# Side-chain replacements in a minibinder against a Vibrio membrane protein

The target is a Vibrio membrane protein, or possibly one domain of it: MNQRSKKLTWTFVTLLVMFFLFWGAKTYSENYRVKAEKELDHVHGELQVVVDVMNQPYLFPLDNRSLLQNYASFNTSPRFPNLYHAAIDYRVEPGSPVYAVADGVVSFSGEMDGYAGLVVIDHSKESLYSLYGHLSLKSDMVDLGPVKRGDIVGYIAEPSESYGIGTVSHLHFALRLGEKADYSSRGDERWMAGYTERHPIFSGFIDPERFILQTVRWNQS

The starting minibinder has 67 residues: MLSPESEALFSTPEFDEFADRFIRNKASELREAAVRYGASPENMAEQDRGLRRLARAAYFGEVERRR

This is the structural model for those sequences.
Amino acid sequence: MNQRSKKLTWTFVTLLVMFFLFWGAKTYSENYRVKAEKELDHVHGELQVVVDVMNQPYLFPLDNRSLLQNYASFNTSPRFPNLYHAAIDYRVEPGSPVYAVADGVVSFSGEMDGYAGLVVIDHSKESLYSLYGHLSLKSDMVDLGPVKRGDIVGYIAEPSESYGIGTVSHLHFALRLGEKADYSSRGDERWMAGYTERHPIFSGFIDPERFILQTVRWNQS
Amino acid sequence: MLSPESEALFSTPEFDEFADRFIRNKASELREAAVRYGASPENMAEQDRGLRRLARAAYFGEVERRR
């Protein structure tokens, strides 16, 4: 086998390897897309069951909404490596009021590591709780006990109030099946969890924006 | 928190039968979809707990409609 024949052999092998890598990447991309479609169908089905059992309409927790980070977004950052966002983050100016989304009972109001101020409201009629993170500890926060839909629960913190806020002031807002007391204060499924190792639907977190939009339509019909 | 009277509803055989029907009728497709998605046994257990919580809400609503 001469030098020219060896070069042609290595060129051919190289092209075959590149072809299989390309085909593998294409197949992976298609499989990922199919899996994402099935995941979306599952999430929508779970959400519809929750909407069907509603006993009161929900409001948005802010006067204006600007999406910063969506529910179930997958993170690869060093801070939250390979974790799903269990909530929706709305970009909003510090000092903005935050509202209770429905009638309920405030089961937590105070400082929480990584959140600054945190509020949790149990909505026992729907078997849901709502979680309101990154509230200012320098402003009034709602007291424990009964709360009505639309009551102010707190005000958005400055980014400097907690390391968990990062550089952009926002509301971390979650809706979860059950009540705060149903969940441990420790571990991956803790009641104040902001991220999950799997899609948050499997930890009982539902898509807050889609849920509230559907309750508005339900109430209007 | 619901009233003690309302909470007592969920400790009755009537609720248990309602919840079993609710899980069979409303939620079986969600379980099948979760299996097709590749959900782990732990994911399935967490889904079942969530479905029972929803059964409580559905039952509360039904009882309230009866007055």
């Amino acid at each position: 086998m001469n030098q020219r024949s060896k070069k042609l052999t290595w060129t051919f092998v190289t092209l075959l390897v590149m072809f299989f890598l390309f085909w593998g990447a294409k197949t992976y991309s298609e499989n990922y897309r199919v899996k994402a479609e099935k995941e979306l169908d599952h999430v929508h089905g779970e959400l519809q069951v929750v909407v069907d059992v509603m006993n009161q309409p929900y409001l948005f927790p802010l006067d204006n909404r600007s999406l910063l980070q969506n529910y179930a977004s997958f993170n690869t950052s060093p801070r939250f490596p390979n974790l799903y966002h269990a909530a929706i983050d709305y970009r909003v100016e510090p000092g903005s009021p935050v509202y209770a989304v429905a009638d309920g009972v405030v089961s937590f109001s105070g400082e929480m590591d990584g959140y600054a101020g945190l509020v949790v409201i149990d909505h026992s009629k729907e078997s849901l709780y709502s979680l309101y993170g990154h509230l200012s500890l320098k402003s009034d926060m709602v007291d424990l006990g009964p709360v009505k839909r639309g009551d102010i629960v707190g005000y958005i913190a400055e980014p400097s109030e907690s390391y968990g806020i990062g550089t952009v002031s926002h509301l971390h807002f979650a809706l979860r099946l059950g009540e705060k007391a149903d969940y441990s204060s420790r571990g991956d499924e803790r009641w104040m969890a902001g991220y999950t190792e799997r899609h948050p639907i499997f930890s009982g977190f539902i898509d807050p924006e889609r849920f509230i939009l559907q309750t508005v339509r339900w109430n209007q019909s | 928190m619901l009233s003690p009277e309302s909470e007592a509803l969920f400790s009755t055989p009537e609720f248990d039968e309602f919840a079993d029907r609710f899980i069979r009728n409303k939620a079986s497709e969600l379980r099948e979809a979760a299996v097709r998605y590749g959900a782990s046994p732990e994911n399935m257990a967490e889904q079942d707990r969530g479905l029972r919580r929803l059964a409580r809400a559905a039952y509360f609503g039904e009882v309230e409609r009866r007055r």

The binder's second and third helices lie against a site that mixes nonpolar target residues (V50, V53, L177, F202) with charged ones (E39, E46, K125, D182). All effects on binding are a structure prediction model's estimates, and neither structures nor outcomes are measured. Each round modifies the parent sequence, the best design up to that point.

## Round 1: R53D

Binder R53, in helix 3, forms a salt bridge with target D182, rests against L177 and G178, and makes a backbone hydrogen bond to S127. Aspartate is predicted to be very harmful. The variant has no reliable placement, plausibly because a short, negative side chain now faces an acidic partner.

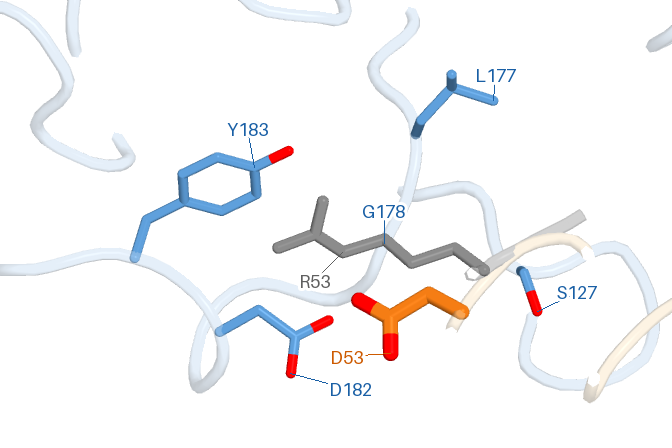
R53D overlaid on the parent pose, with the old side chain gray, the new one orange, and target S127, L177 and D182 blue. Only one of the repeated predictions is pictured each time, with dashes for its possible hydrogen bonds; a bond that most other predictions lack is treated as absent in the text.

## Round 2: A57N

Asparagine replaces binder A57, which sits against target V53 and E126. Predicted binding is much weaker, and the complex becomes uncertain. This spot on helix 3 probably lacks room for a larger, polar group.

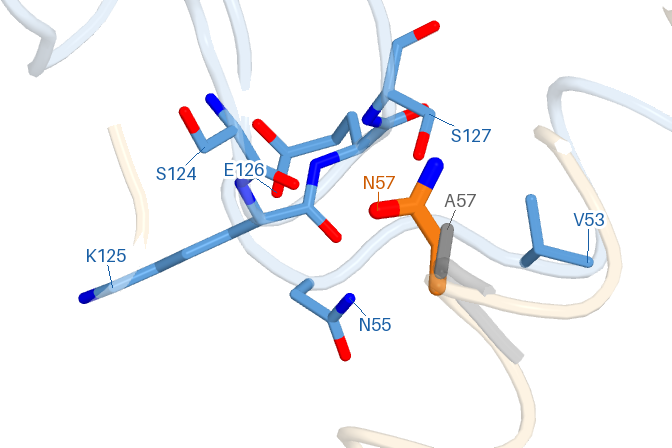
A57N overlaid on the parent pose near target V53, E126 and S127.

## Round 3: N43L

Binder N43, in helix 3, hydrogen-bonds to target R198 and touches F202. Leucine is predicted to impair binding severely, and no dependable pose results. It cannot make that hydrogen bond, which may matter in this particular parent sequence.

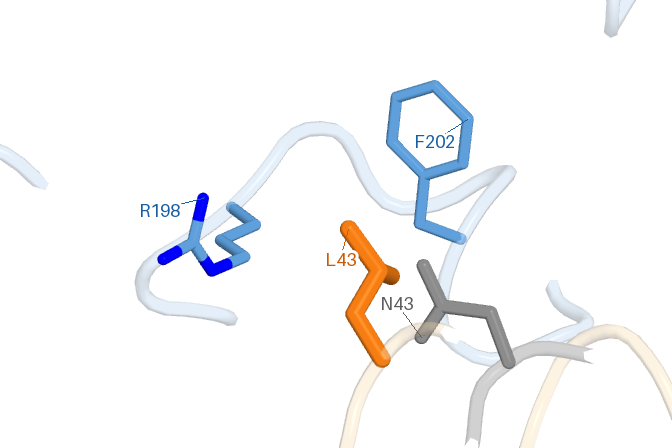
N43L beside target R198 and F202.

## Round 4: Q47L

One turn further along, binder Q47 hydrogen-bonds to target E46. With leucine, the design is predicted to bind far more tightly, and it becomes the parent sequence.

L47 packs against target F202. Binder F22, L30 and Y37 gain contacts with target V49, V43 and L40, respectively, while Y37 leaves target K35. A nonpolar side chain beside the aromatic ring appears to seat both helices better on the hydrophobic surface.

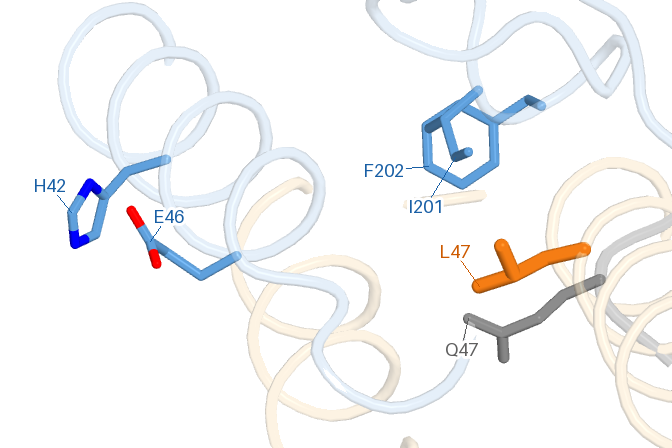
Q47L with target E46, I201 and F202.

## Round 5: R53I

Isoleucine replaces binder R53, which now hydrogen-bonds to target Y183 as well as pairing with D182. The replacement is predicted to diminish binding sharply, leaving the pose unresolved. A short, branched hydrocarbon presumably lacks the reach and charge that suit this site.

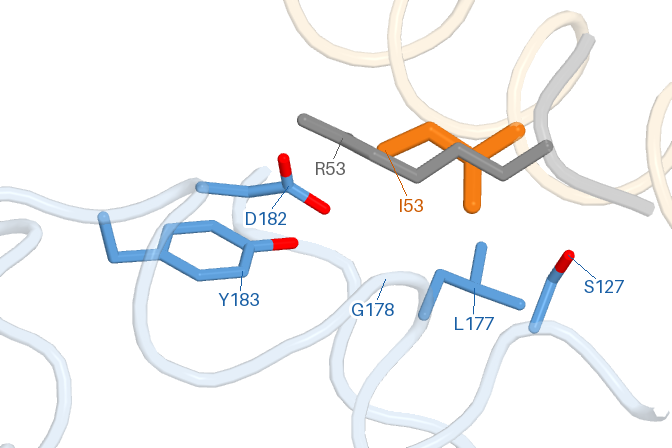
R53I among target L177, D182 and Y183.

## Round 6: R56T

Binder R56, in helix 3, only grazes target S127. Threonine is predicted to be very harmful, with no trustworthy complex. So faint a contact does not explain the loss, though threonine's low helix propensity may contribute.

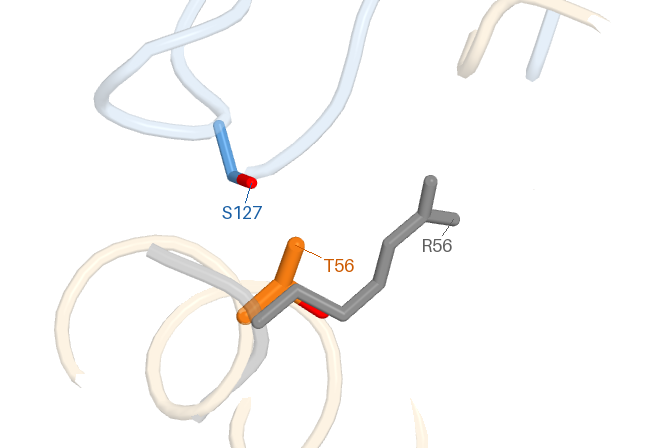
R56T superimposed on the parent pose beside target S127.

## Round 7: E29M

Methionine replaces binder E29, a helix 2 residue without a consistent target contact. The variant is predicted to bind much more weakly and cannot be placed reliably. The contacts offer no explanation.

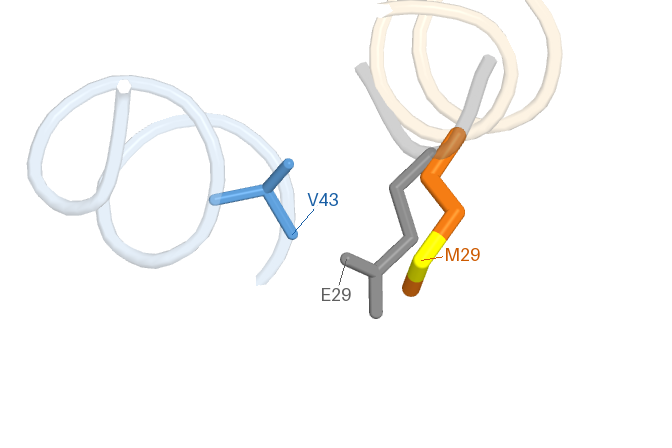
E29M overlaid on the parent pose near target V43.

## Round 8: L30V and R36V

In helix 2, binder L30 touches target V43, while binder R36 forms a salt bridge with target E39 and a backbone hydrogen bond to Y32. Valine at both positions is predicted to impair binding greatly, and the pose is uncertain. Shorter reach, lost charge or a less stable helix could each be responsible, and the two replacements cannot be judged separately.

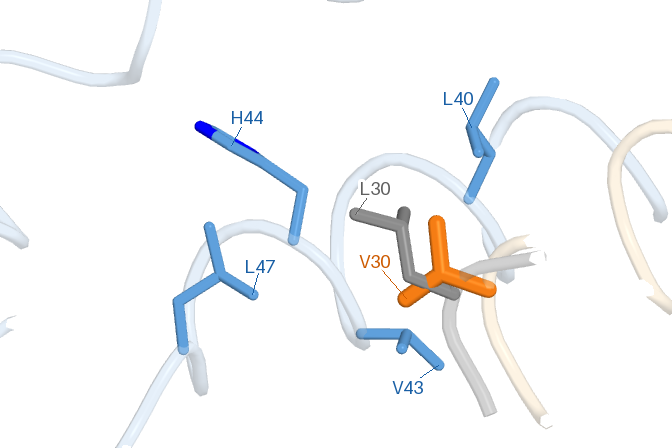
L30V superimposed on the parent pose near target L40, V43 and H44.

## Round 9: N43W

Tryptophan replaces binder N43, whose partner is now target F202. Predicted binding falls steeply, and no clear arrangement emerges. The indole ring may be too bulky to fit beside this target loop.

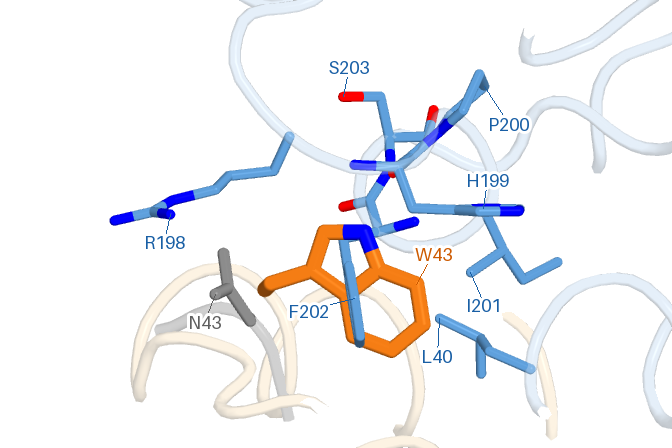
N43W overlaid on the parent pose by target R198, I201 and F202.

## Round 10: A33L

Binder A33, in helix 2, lies against target E39. Leucine here is predicted to be strongly harmful. Without a dependable pose the cause is uncertain, but a larger side chain could crowd the facing helices.

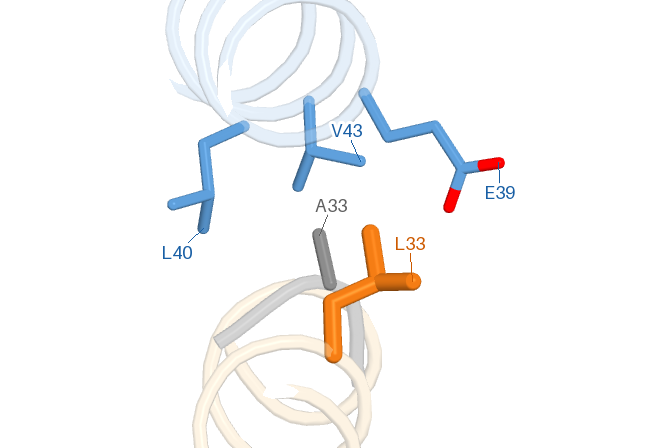
A33L opposite target E39, L40 and V43.

## Round 11: F60R

Binder F60, late in helix 3, rests on target K125. Arginine is predicted to improve binding and joins Q47L in the parent sequence.

R60 hydrogen-bonds to the backbone of target S124. Binder R56 gains a salt bridge with target D182, and binder R53 packs against target Y183. Meanwhile, the binder's M1 and L2 lose their hold on the target's S124 and K125 region. This polar edge seems to suit a hydrogen-bond donor better than a phenyl ring.

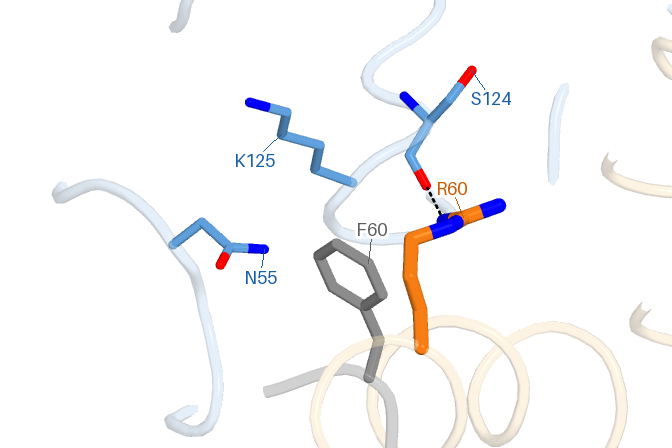
F60R beside target N55, S124 and K125.

## Round 12: G50M

Methionine replaces binder G50, which just brushes target L177 from helix 3. The change is predicted to diminish binding greatly and yields no settled complex. Glycine may permit a close approach that a long side chain blocks.

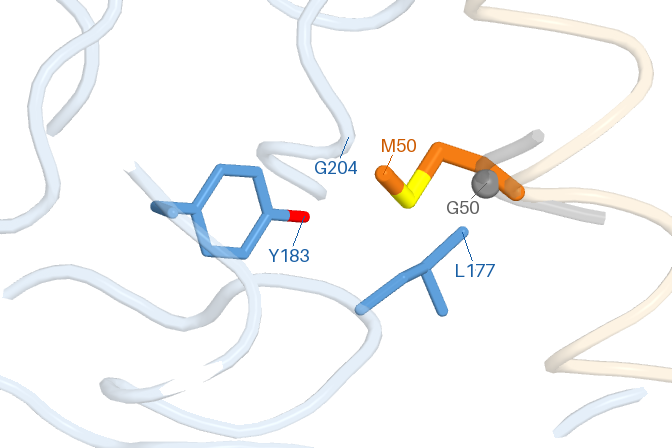
G50M near target L177, Y183 and G204.

## Round 13: R53K

Binder R53 now touches target G178 and hydrogen-bonds to S127, Y183 and the backbone of D182. Lysine is predicted to be harmless but no real improvement, so the parent sequence keeps arginine.

K53 retains the backbone hydrogen bond to target S127 and lies along L177, G178, D182 and Y183, while binder R36 regains its bond to target Y32. Given the results with aspartate and isoleucine, length and positive charge seem more important than arginine's particular hydrogen bonds.

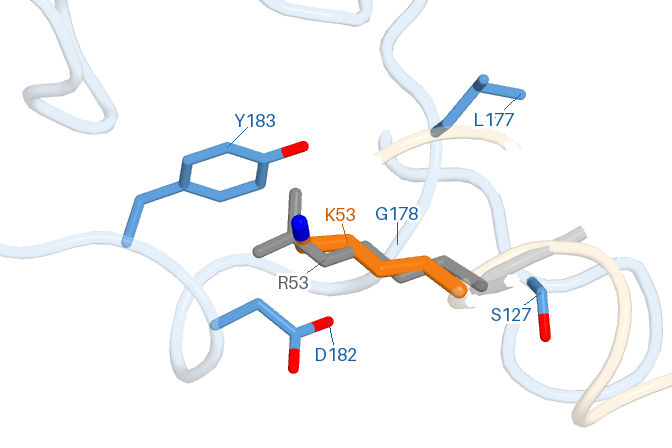
R53K among target S127, L177, D182 and Y183.

## Round 14: L2F

Binder L2, in the N-terminal loop, lightly touches target E179, A181 and D182. With phenylalanine, the design is predicted to bind far more weakly. F2 skims target S124, to which binder M1 regains a backbone hydrogen bond. These small shifts do not account for so large a loss.

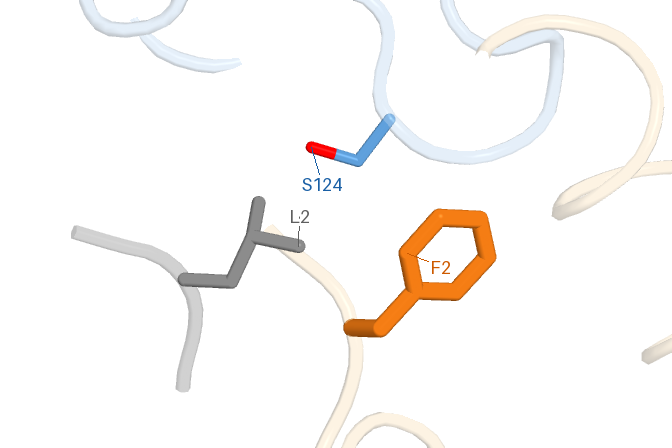
L2F near target S124, with the parent binder overlaid on the new pose.

## Round 15: K26L

Leucine replaces binder K26, in helix 2, which has no persistent target partner in this parent sequence. The replacement is predicted to be very harmful, and the binder's placement becomes doubtful. No lost contact accounts for this.

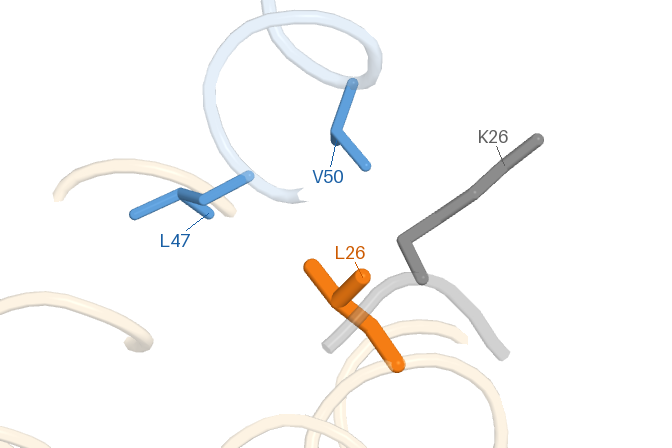
K26L superimposed on the parent pose near target L47 and V50.

## Round 16: N43L and G61K

At opposite ends of helix 3, binder N43 touches target F202 and binder G61 has no regular contact. Together the replacements are predicted to boost binding, and both enter the parent sequence.

L43 packs against target R198 and F202. K61 lies on target V53 and hydrogen-bonds to the backbones of D52 and M54, so the helix may be better anchored at both ends. N43L alone is predicted to be harmful in round 3, but that parent sequence lacks Q47L and F60R, so neither replacement can be given sole credit here.

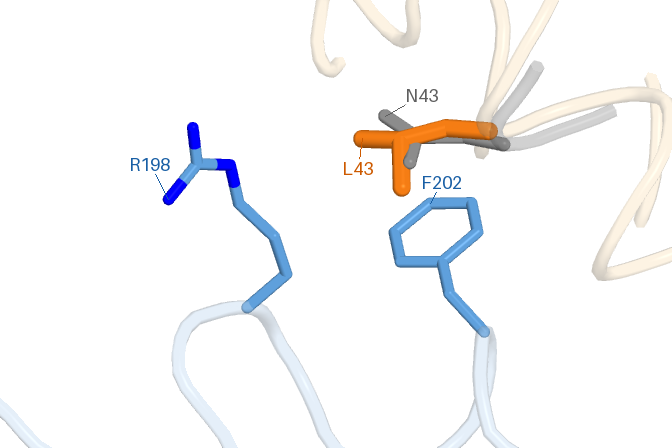
N43L with target R198 and F202.

## Round 17: F22I and A33R

In helix 2, binder F22 contacts target V49, and binder A33 now contacts target L40 and V43. This pair of replacements is predicted to impair binding. I22 hardly reaches V49, and R33 keeps V43 but loses L40. Poorer nonpolar packing at either position could be the cause.

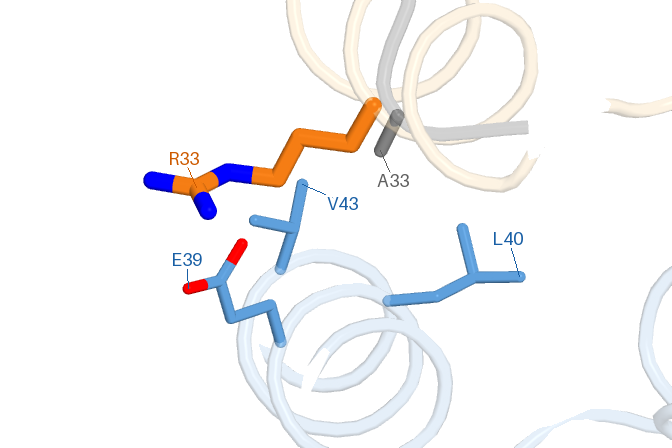
A33R opposite target E39, L40 and V43.

## Round 18: L47K and R60T

Binder L47 packs against target I201 and F202, while binder R60 bonds to the backbone of target S124. The double variant is predicted to bind much more weakly.

K47 still touches target F202 and hydrogen-bonds to H44 and the I201 backbone, but T60 has no lasting contact. Binder R49 gains a salt bridge with target E189, while binder F22 and R53 lose target V49 and L177, respectively. Burying a charge at 47, losing reach at 60, or both may outweigh the new polar bonds.

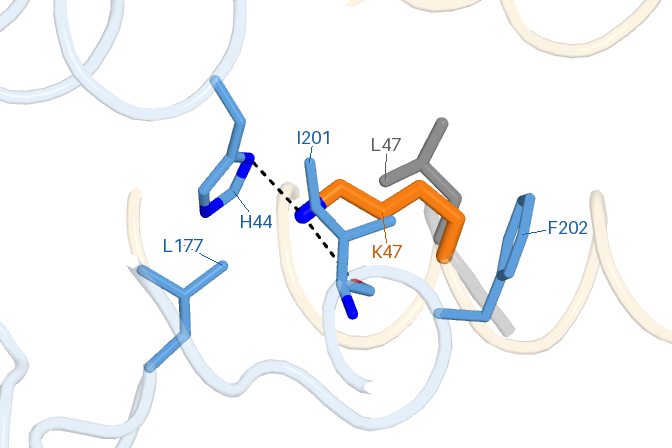
L47K among target H44, I201 and F202.

## The resulting design

The best design is that of round 16, which carries N43L, Q47L, F60R and G61K. Its interface is modelled with confidence, and it is predicted to bind far more tightly than the start.

Its sequence is: MLSPESEALFSTPEFDEFADRFIRNKASELREAAVRYGASPELMAELDRGLRRLARAAYRKEVERRR

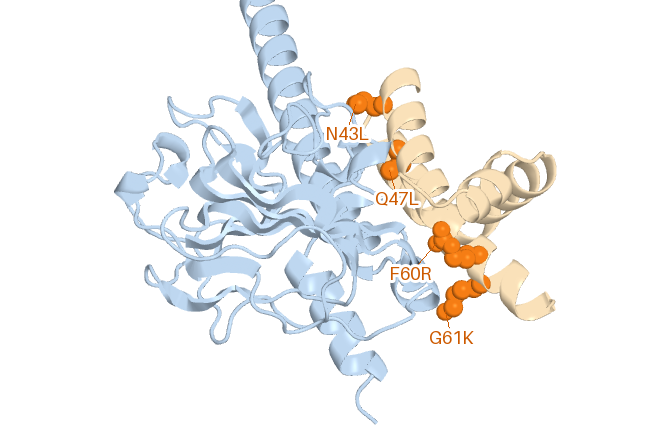
The whole final complex, with the target pale blue, the binder pale orange and side chains that differ from the start as orange spheres.

## What this target wants from a binder

The predictions favor a nonpolar core around target I201 and F202. Leucine at binder position 47 is the best-supported choice, surrounded by binder L30, A34, Y37, A39 and L43. Binder F22 and L54 extend the packing to target V49, V50 and L177.

Beside this core, the predictions favor long, positive side chains on helix 3. These are arginine or lysine at 53 and arginine at 56 near target D182, and arginine at 60 for the backbone of target S124. Lysine at 61, tested only alongside N43L, reaches the backbone around target V53.

Small residues are favored at binder positions 33, 50 and 57. The predictions argue against bulk there, against tryptophan at 43, and against acidic or short, branched residues at 53. They also favor keeping binder L2, K26 and E29, which shows that a residue with little target contact is not necessarily free to change.